Mutating a nanobody against a molybdopterin sulfur carrier

The target is a sulfur carrier of molybdopterin biosynthesis from Kickxellaceae.

Target sequence: MVSVKVLYFASARDAAKNLEYETVTLSEDTGPRMTSVVDAITRRHPGLAAVLQTAAFSHNQVYCSGDDLEDIQVKDGDEIGIIPPVSGG

Starting nanobody, numbered sequentially along the chain: QVQLVESGGGLVQAGGSLRLSCAASGFTVSEYNMYWYRQAPGKEREWVAAIIVVFGATRYADSVKGRFTISRDNAKNTVYLQMNSLKPEDTAVYYCNVPIESDDGIVYYYWGQGTQVTVSA

Computed backbone of the complex, before any changes:
């Protein structure tokens, strides 16, 4: 199993019931996609759907674009940052 | 019970087209990210195409961009892969995939049994 930590910043935290972070666990040992993590958190927190349209993302503290998420595979212990723009929405 | 059944594979000449279908049951295709993967003999399974619900977007691997189109028919609960301008390099077993988070908080990956696509030179 792969477990990743999702960190919520600014308006993302507001949309995620004020959680600073939470864990997503995936049963696939090889090649789980970052988009599966994003889908899981959106189902847990429907209000994130709007926030995610304009948010930046980080993968282990490295900035990544929403357009690139489908190519990113996550590993056990990875951290994913959800970083909305400065306006906070 | 989540089930995925691929169909539409076959033998086709280079330059030809095929349309693959993935009939889904046990979930609603419009509510989940849906993926196509393929696996050629002696190679690892590789991602081909996706529908990403939160972004309302389709995405493609560079090797198929401009030639393949993923779509869905919500009334039939079915996802399609339209494959045009086929090349021998596209020869593979094609798999439909859906990741679904269950009540235990774990995201499970569900796969169909695959459909063979063979592209002759």
């Amino acid at each position: 199993m792969v477990s990743v930590k999702v960190l919520y910043f600014a308006s993302a935290r507001d949309a995620a019931k004020n959680l600073e972070y939470e864990t997503v666990t995936l049963s696939e040992d090889t090649g789980p996609r970052m988009t599966s993590v994003v889908d899981a958190i959106t189902r847990r927190h429907p209000g994130l759907a709007a926030v995610l349209q304009t948010a930046a993302f980080s993968h282990n503290q490295v900035y990544c674009s929403g357009d690139d998420l489908e190519d990113i595979q996550v590993k056990d212990g990875d951290e994913i940052g959800i970083i909305p723009p400065v306006s906070g929405g | 019970q989540v089930q995925l059944v691929e169909s539409g594979g076959g033998l086709v000449q280079a330059g030809g087209s095929l349309r693959l279908s993935c009939a889904a049951s046990g979930f609603t295709v419009s509510e989940y990210n849906m993926y196509w993967y393929r696996q050629a003999p002696g190679k690892e399974r590789e991602w081909v195409a996706a529908i990403i619900v939160v972004f309302g977007a389709t995405r493609y691997a560079d090797s198929v961009k401009g030639r393949f189109t993923i779509s869905r028919d919500n009334a039939k609960n079915t996802v399609y892969l339209q494959m045009n301008s086929l090349k021998p390099e596209d020869t593979a077993v094609y798999y439909c995939n859906v990741p679904i988070e269950s009540d235990d908080g774990i995201v499970y990956y569900y796969w169909g049994q695959g459909t063979q696509v063979t592209v002759s030179a």

Every structure and binding outcome here comes from a model, and none is measured.

1. What happens when the binder's CDR3 takes Y108H and Y109F? Prediction: the mutant ranks far higher and becomes the running best, so both mutations carry forward. His108 only grazes target Ser27, where Tyr108 rested. Phe109 stays against target Leu26 and Glu28, but gives up the tyrosine's contact with Pro32 and its hydrogen bonds to Ser36 and the Arg33 backbone. Binder Tyr35 gains a hydrogen bond to target Ser36, so removing the hydroxyl may free that serine for another partner, though neither mutation is tested alone.

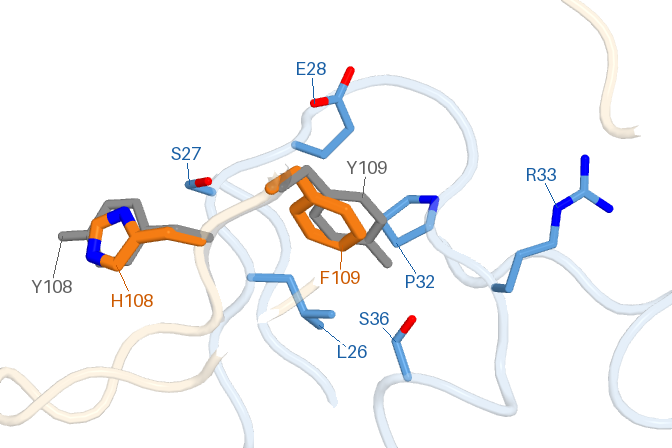
Y109F and Y108H near target Leu26, Ser27 and Ser36, with old side chains gray, new ones orange and target residues blue. Only one of the repeated predictions is pictured each time, with dashes for its possible hydrogen bonds; only those that persist from model to model count as bonds in the text.

2. How does the running best respond to E31S with V107I? Prediction: it underperforms in silico with these mutations. Both positions keep their backbone hydrogen bonds, Ser31 to target Arg43 and Ile107 to target Thr25 and Ser27. The larger isoleucine adds contact with target Val24 and Ala40, while binder Arg59 loses its hydrogen bond to the target's Asp67 backbone. The local contacts do not explain the drop.

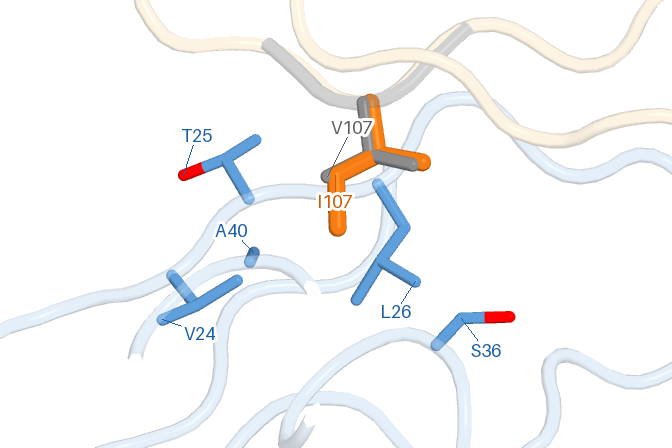
V107I beside target Val24, Leu26 and Ala40.

3. What if two aromatic residues become glutamine, in Y35Q and F55Q? Prediction: this mutant is far less likely to bind, by the model. Binder Tyr35 lies against target Arg33 and Glu70 and hydrogen-bonds to Thr35 and Ser36, while binder Phe55 sits on the target's hydrophobic Leu52, Phe57 and Leu69. Neither glutamine makes a lasting contact, and binder Asn33 and Val54 lose contacts too. A flexible, polar amide is probably a poor substitute for a broad ring at one or both sites.

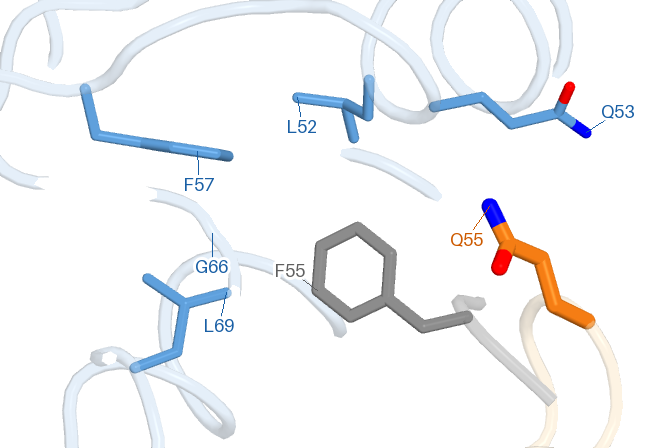
F55Q beside target Leu52, Phe57 and Leu69.

4. Where does Y35N with I106Y land? Prediction: it ranks far lower. The model cannot place the mutant reliably, so its contacts are unknown. Asparagine may be too short to reach the partners of binder Tyr35, and tyrosine may fit badly where binder Ile106 meets target Met1, Thr25, Leu26 and Ser27.

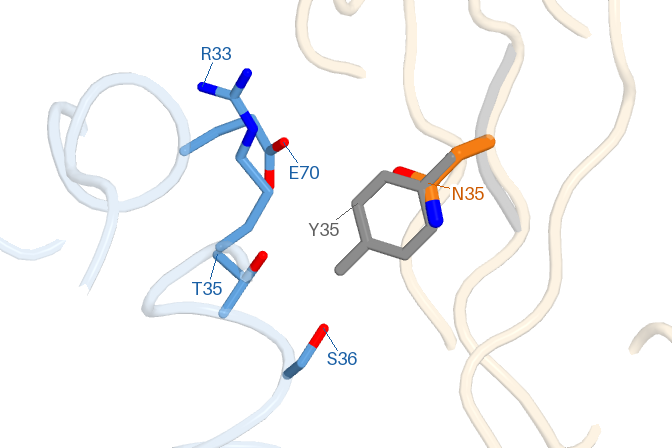
Y35N laid onto the earlier pose, near target Arg33, Thr35, Ser36 and Glu70.

5. What comes of N33F and P99E? Prediction: the mutant is far inferior by the score. Binder Phe33 touches target Thr35 and Asp39, but cannot make the asparagine's hydrogen bond to the Thr35 backbone. Binder Glu99 contacts target Ser36 as proline did, while binder Tyr35 and Trp47 come away from target Arg33. The lost hydrogen bond, or crowding by either larger side chain, may be responsible.

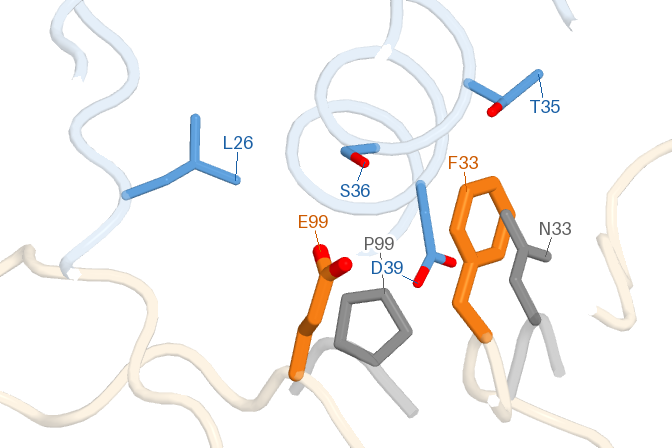
N33F and P99E near target Thr35, Ser36 and Asp39.

6. How does Y35Q fare alongside the charge reversal R59E? Prediction: binding is expected to be far weaker, and no dependable pose emerges. In the running best, Arg59 forms a salt bridge with target Asp67, hydrogen-bonds to its backbone and lies against target Glu70. Those acids would plausibly repel a glutamate, but that effect cannot be separated from the loss of binder Tyr35.

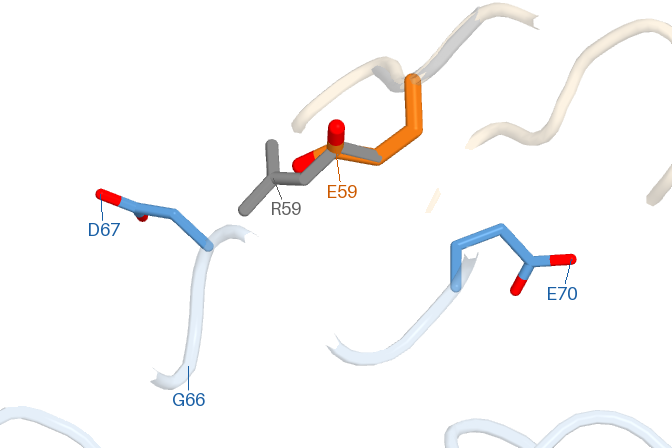
R59E laid onto the earlier pose, near target Asp67 and Glu70.

7. What about Y35V with V107D? Prediction: the mutant underperforms heavily in silico, with an uncertain placement on the target. Valine lacks the reach and hydroxyl of binder Tyr35. Aspartate would put a charge where binder Val107 meets the hydrophobic target Leu26. Either change could be costly.

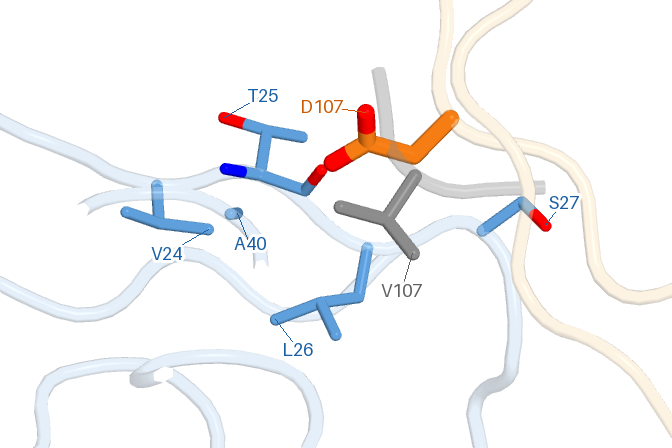
V107D laid onto the earlier pose, near target Thr25, Leu26 and Ser27.

8. Which way do E31R and Y35S move the design? Prediction: it ranks lower. Binder Arg31 keeps the backbone hydrogen bond to target Arg43 but brings a like charge close to it. Binder Ser35 holds none of the tyrosine's contacts, and Phe109 leaves target Glu28. Repulsion and lost packing are both plausible causes.

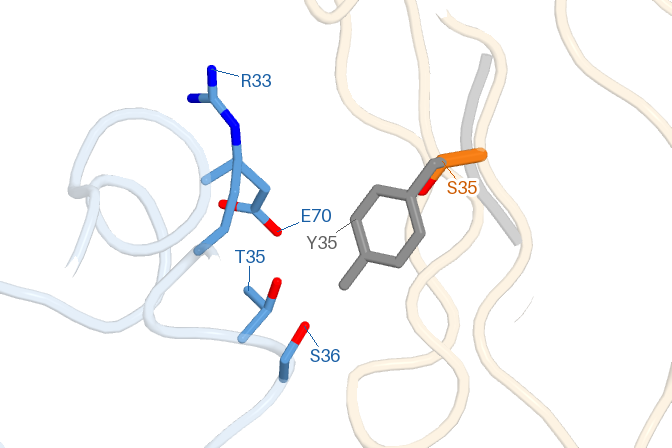
Y35S beside target Arg33, Thr35, Ser36 and Glu70.

9. What do the ring swaps F55Y and F109H do? Prediction: by the model, binding becomes far less likely, and the pose is unresolved. Binder Phe55 normally meets target Leu52, Phe57 and Leu69, and binder Phe109 meets target Leu26 and Glu28. Both replacements are more polar, which suggests that at least one site needs a nonpolar ring.

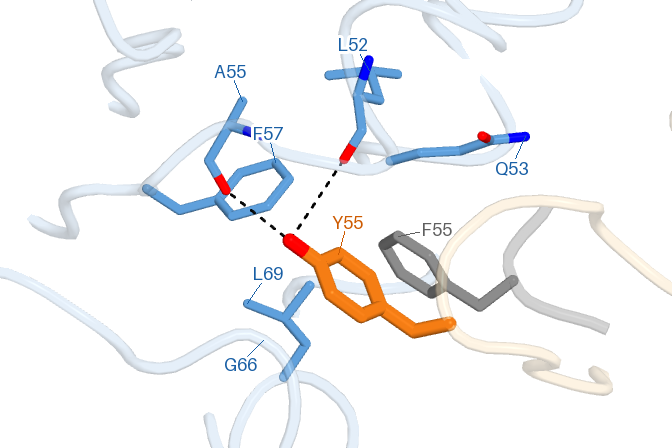
F55Y beside target Leu52, Phe57 and Leu69.

10. What if E31D accompanies F109Y, a return to the starting tyrosine? Prediction: the result is far inferior by the score. Binder Asp31 keeps the backbone bond to target Arg43. Tyr109 again hydrogen-bonds to target Ser36 and the Arg33 backbone, but the pose shifts. Binder Tyr35 loses its hold on those same residues, and Val107 loses a hydrogen bond to target Ser27. The two tyrosines may compete for one patch.

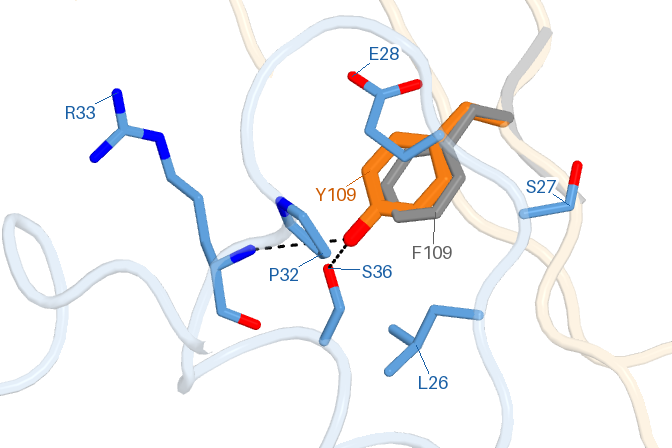
F109Y beside target Leu26, Pro32, Arg33 and Ser36.

11. How do the neutral amides of E31Q and R59N perform? Prediction: the mutant is predicted to bind more weakly. Binder Gln31 retains the backbone bond to target Arg43. Binder Asn59 hydrogen-bonds to target Glu70 and the Asp67 backbone, but the salt bridge is gone. Neutral hydrogen bonds may not make up for a positive charge at this acidic patch.

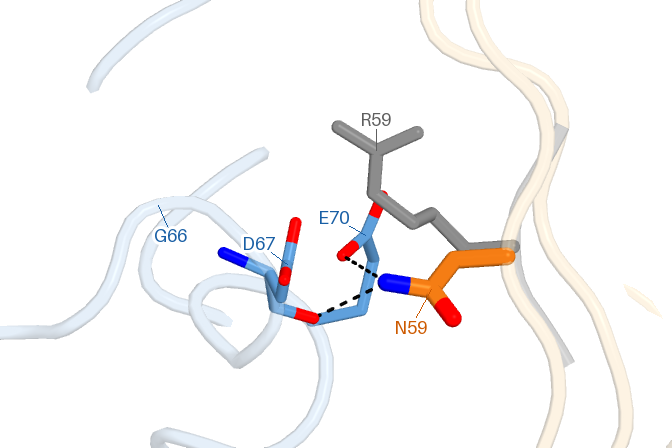
R59N beside target Asp67 and Glu70.

12. What follows from the aliphatic exchanges I52V and I106L? Prediction: they rank far lower together, and the model finds no trustworthy pose. Valine shortens binder Ile52, which rests on target Thr35. Leucine moves the branch point of binder Ile106, which lies over target Met1 and Thr25 through Ser27. Exact shape may matter, though no new contacts are available to show how.

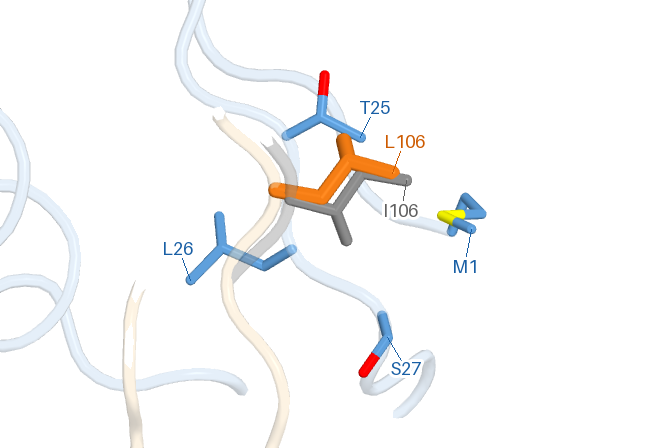
I106L laid onto the earlier pose, near target Met1, Thr25 and Ser27.

13. How does Y35P combine with F109Y? Prediction: this mutant is far less likely to bind, by the model, and its contacts cannot be assigned. Proline removes the ring and hydroxyl that binder Tyr35 offers the target, and may distort the binder's backbone. Tyr109 does not appear to compensate, although it reaches target Ser36 in other designs.

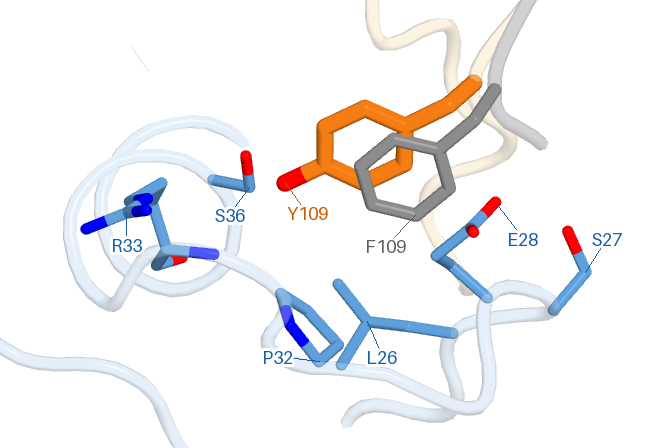
F109Y laid onto the earlier pose, near target Leu26, Arg33 and Ser36.

14. What is the effect of E31D with I52Y? Prediction: the pair underperforms by a wide margin in silico. Binder Asp31 keeps its backbone bond, while Tyr52 trades packing against target Thr35 for a hydrogen bond to target Glu70. Binder Asn33 switches its hydrogen bond from the target's Thr35 backbone to Asp39, and binder Tyr35 loses target Arg33 and Ser36. The bulky ring may be disturbing its neighbours.

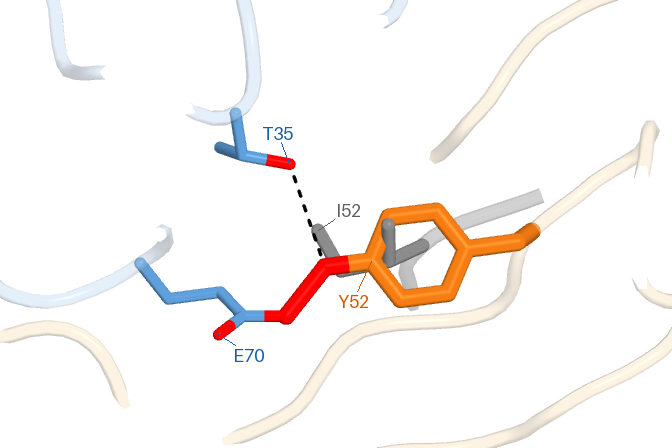
I52Y beside target Thr35 and Glu70.

15. And if E31D comes with H108Y? Prediction: the mutant ranks about the same, and the running best stays. Binder Asp31 keeps the bond to target Arg43, and Tyr108 settles back against target Ser27. Binder Tyr35 loses its hydrogen bond to target Ser36, so that bond alone is probably not decisive. Since these mutations are tolerated together, position 109 is the likelier source of both the gain in mutant 1 and the loss in mutant 10.

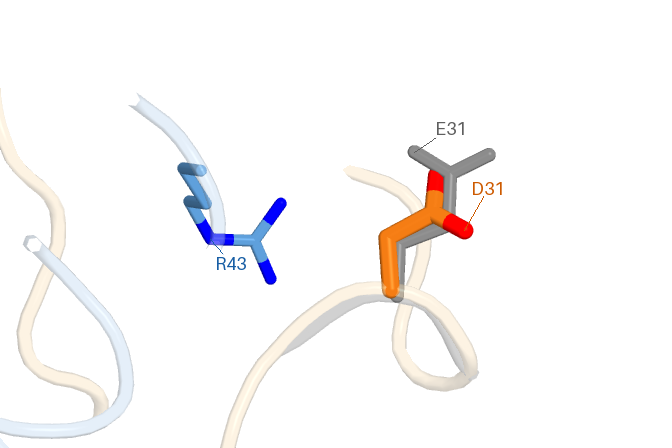
E31D beside target Arg43.

16. What do P99L and F109R bring to CDR3? Prediction: the design is inferior by the score. Binder Leu99 still meets target Ser36, but Arg109 leaves target Leu26 and Glu28 and only brushes Thr30 and Ser36. Binder Asn33 and Tyr35 both lose hydrogen bonds to target Thr35. A charged, flexible side chain seems to cover this surface less well than phenylalanine, though the leucine may contribute.

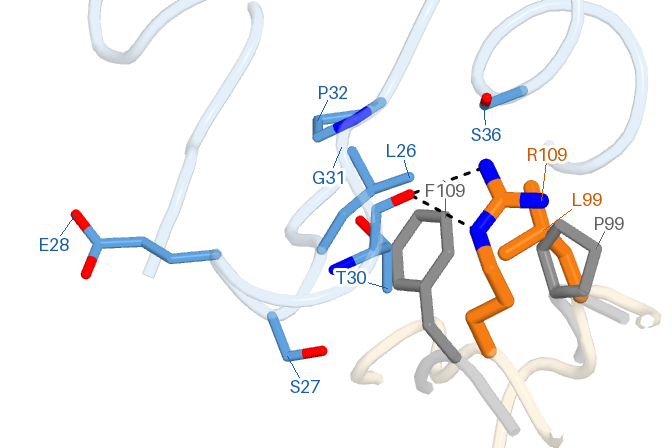
F109R and P99L near target Leu26, Glu28, Thr30 and Ser36.

17. How do two leucines, R59L and V107L, compare with the running best? Prediction: modelled binding is far weaker, with no reliable pose. Binder Leu59 cannot form a salt bridge with target Asp67. Binder Leu107 lacks the strand-favouring beta branch of valine, which might loosen backbone pairing with target Thr25 and Ser27.

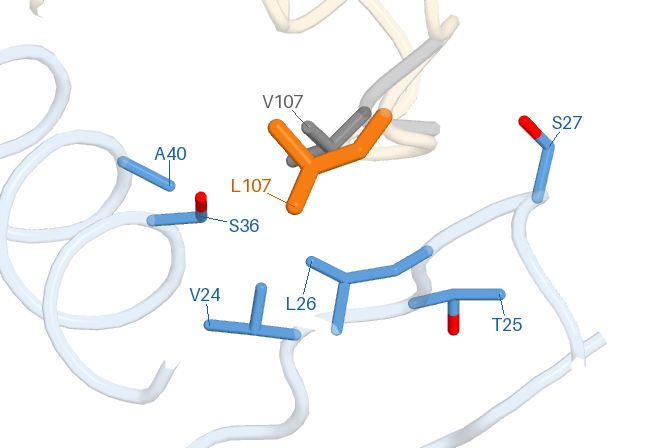
V107L laid onto the earlier pose, near target Thr25, Leu26 and Ser27.

18. What happens with P99A and D103S? Prediction: the mutant outperforms the running best in silico and replaces it, carrying both mutations forward. Binder Ala99 only skims target Ser36 and Asp39, whereas proline sat against Ser36. Binder position 103 has no persistent target contact before or after, and Val54 loses contact with target Thr42. The contacts do not explain the gain, which might reflect altered loop flexibility or reduced negative charge.

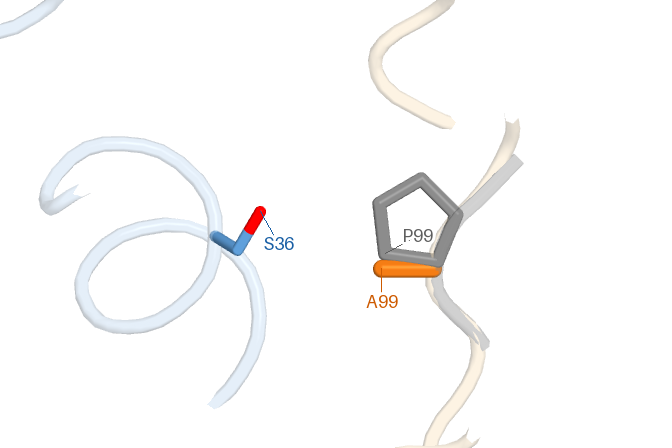
P99A beside target Ser36.

19. Where do I106V and F109Y take this running best? Prediction: the mutant ranks far lower. Before the change, binder Ile106 meets target Met1, Thr25 and Ser27, and Phe109 meets target Leu26, Glu28, Pro32 and Ser36. Neither replacement keeps a stable contact. The pose shifts, and binder Asn33, Trp47 and Ile52 lose contacts as well. This fits the other Tyr109 mutants, although the shorter Val106 may share the cost.

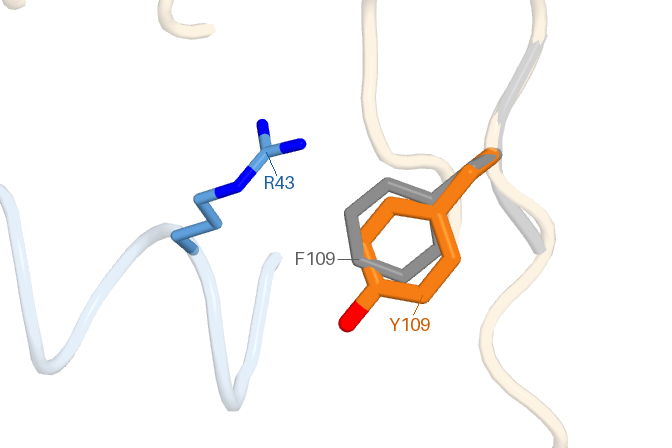
F109Y with the old binder laid onto the new pose, and target Arg43 drawn.

The best design overall is mutant 18, which carries P99A, D103S, Y108H and Y109F. It ranks far higher than the start, and its interface is predicted with confidence.

Final sequence: QVQLVESGGGLVQAGGSLRLSCAASGFTVSEYNMYWYRQAPGKEREWVAAIIVVFGATRYADSVKGRFTISRDNAKNTVYLQMNSLKPEDTAVYYCNVAIESSDGIVHFYWGQGTQVTVSA

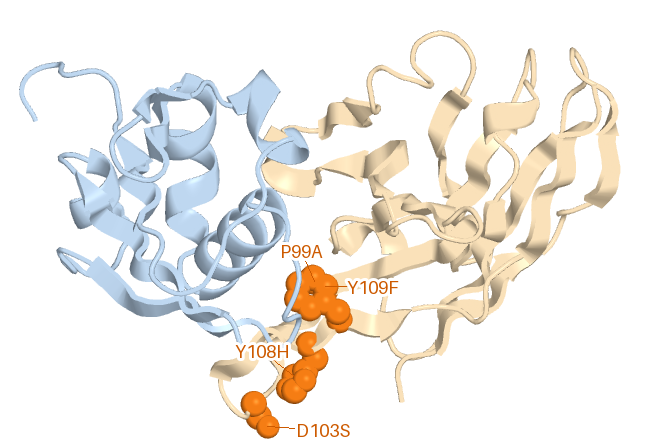
The final complex, with the target pale blue, the binder pale orange and side chains that differ from the start as orange spheres.

What, then, does this target want from a binder? The predictions favour nonpolar rings at two sites: binder Phe55 on target Leu52, Phe57 and Leu69, and binder Phe109 on the surface around target Leu26. They favour beta-branched residues of the original shape, with Ile52 on target Thr35, Ile106 near target Met1, and Val107 pairing its backbone with target Thr25 and Ser27. Binder Asn33 and Tyr35 supply hydrogen bonds to the target helix that begins at Thr35. Charges are complementary, with binder Arg59 at target Asp67 and Glu70, binder Glu101 at target Arg44, and binder Arg45 at target Glu28. The binder's small Ala99 and Ser103 are favoured as a pair.

The predictions disfavour mutants that replace binder Tyr35, remove the positive charge at 59, add polarity at 55 or 109, add bulk at 33 or 99, or reshape 52, 106 or 107. Because mutations always come in pairs here, each single-position preference is an inference. The best supported are to keep tyrosine at binder position 35 and phenylalanine at 109.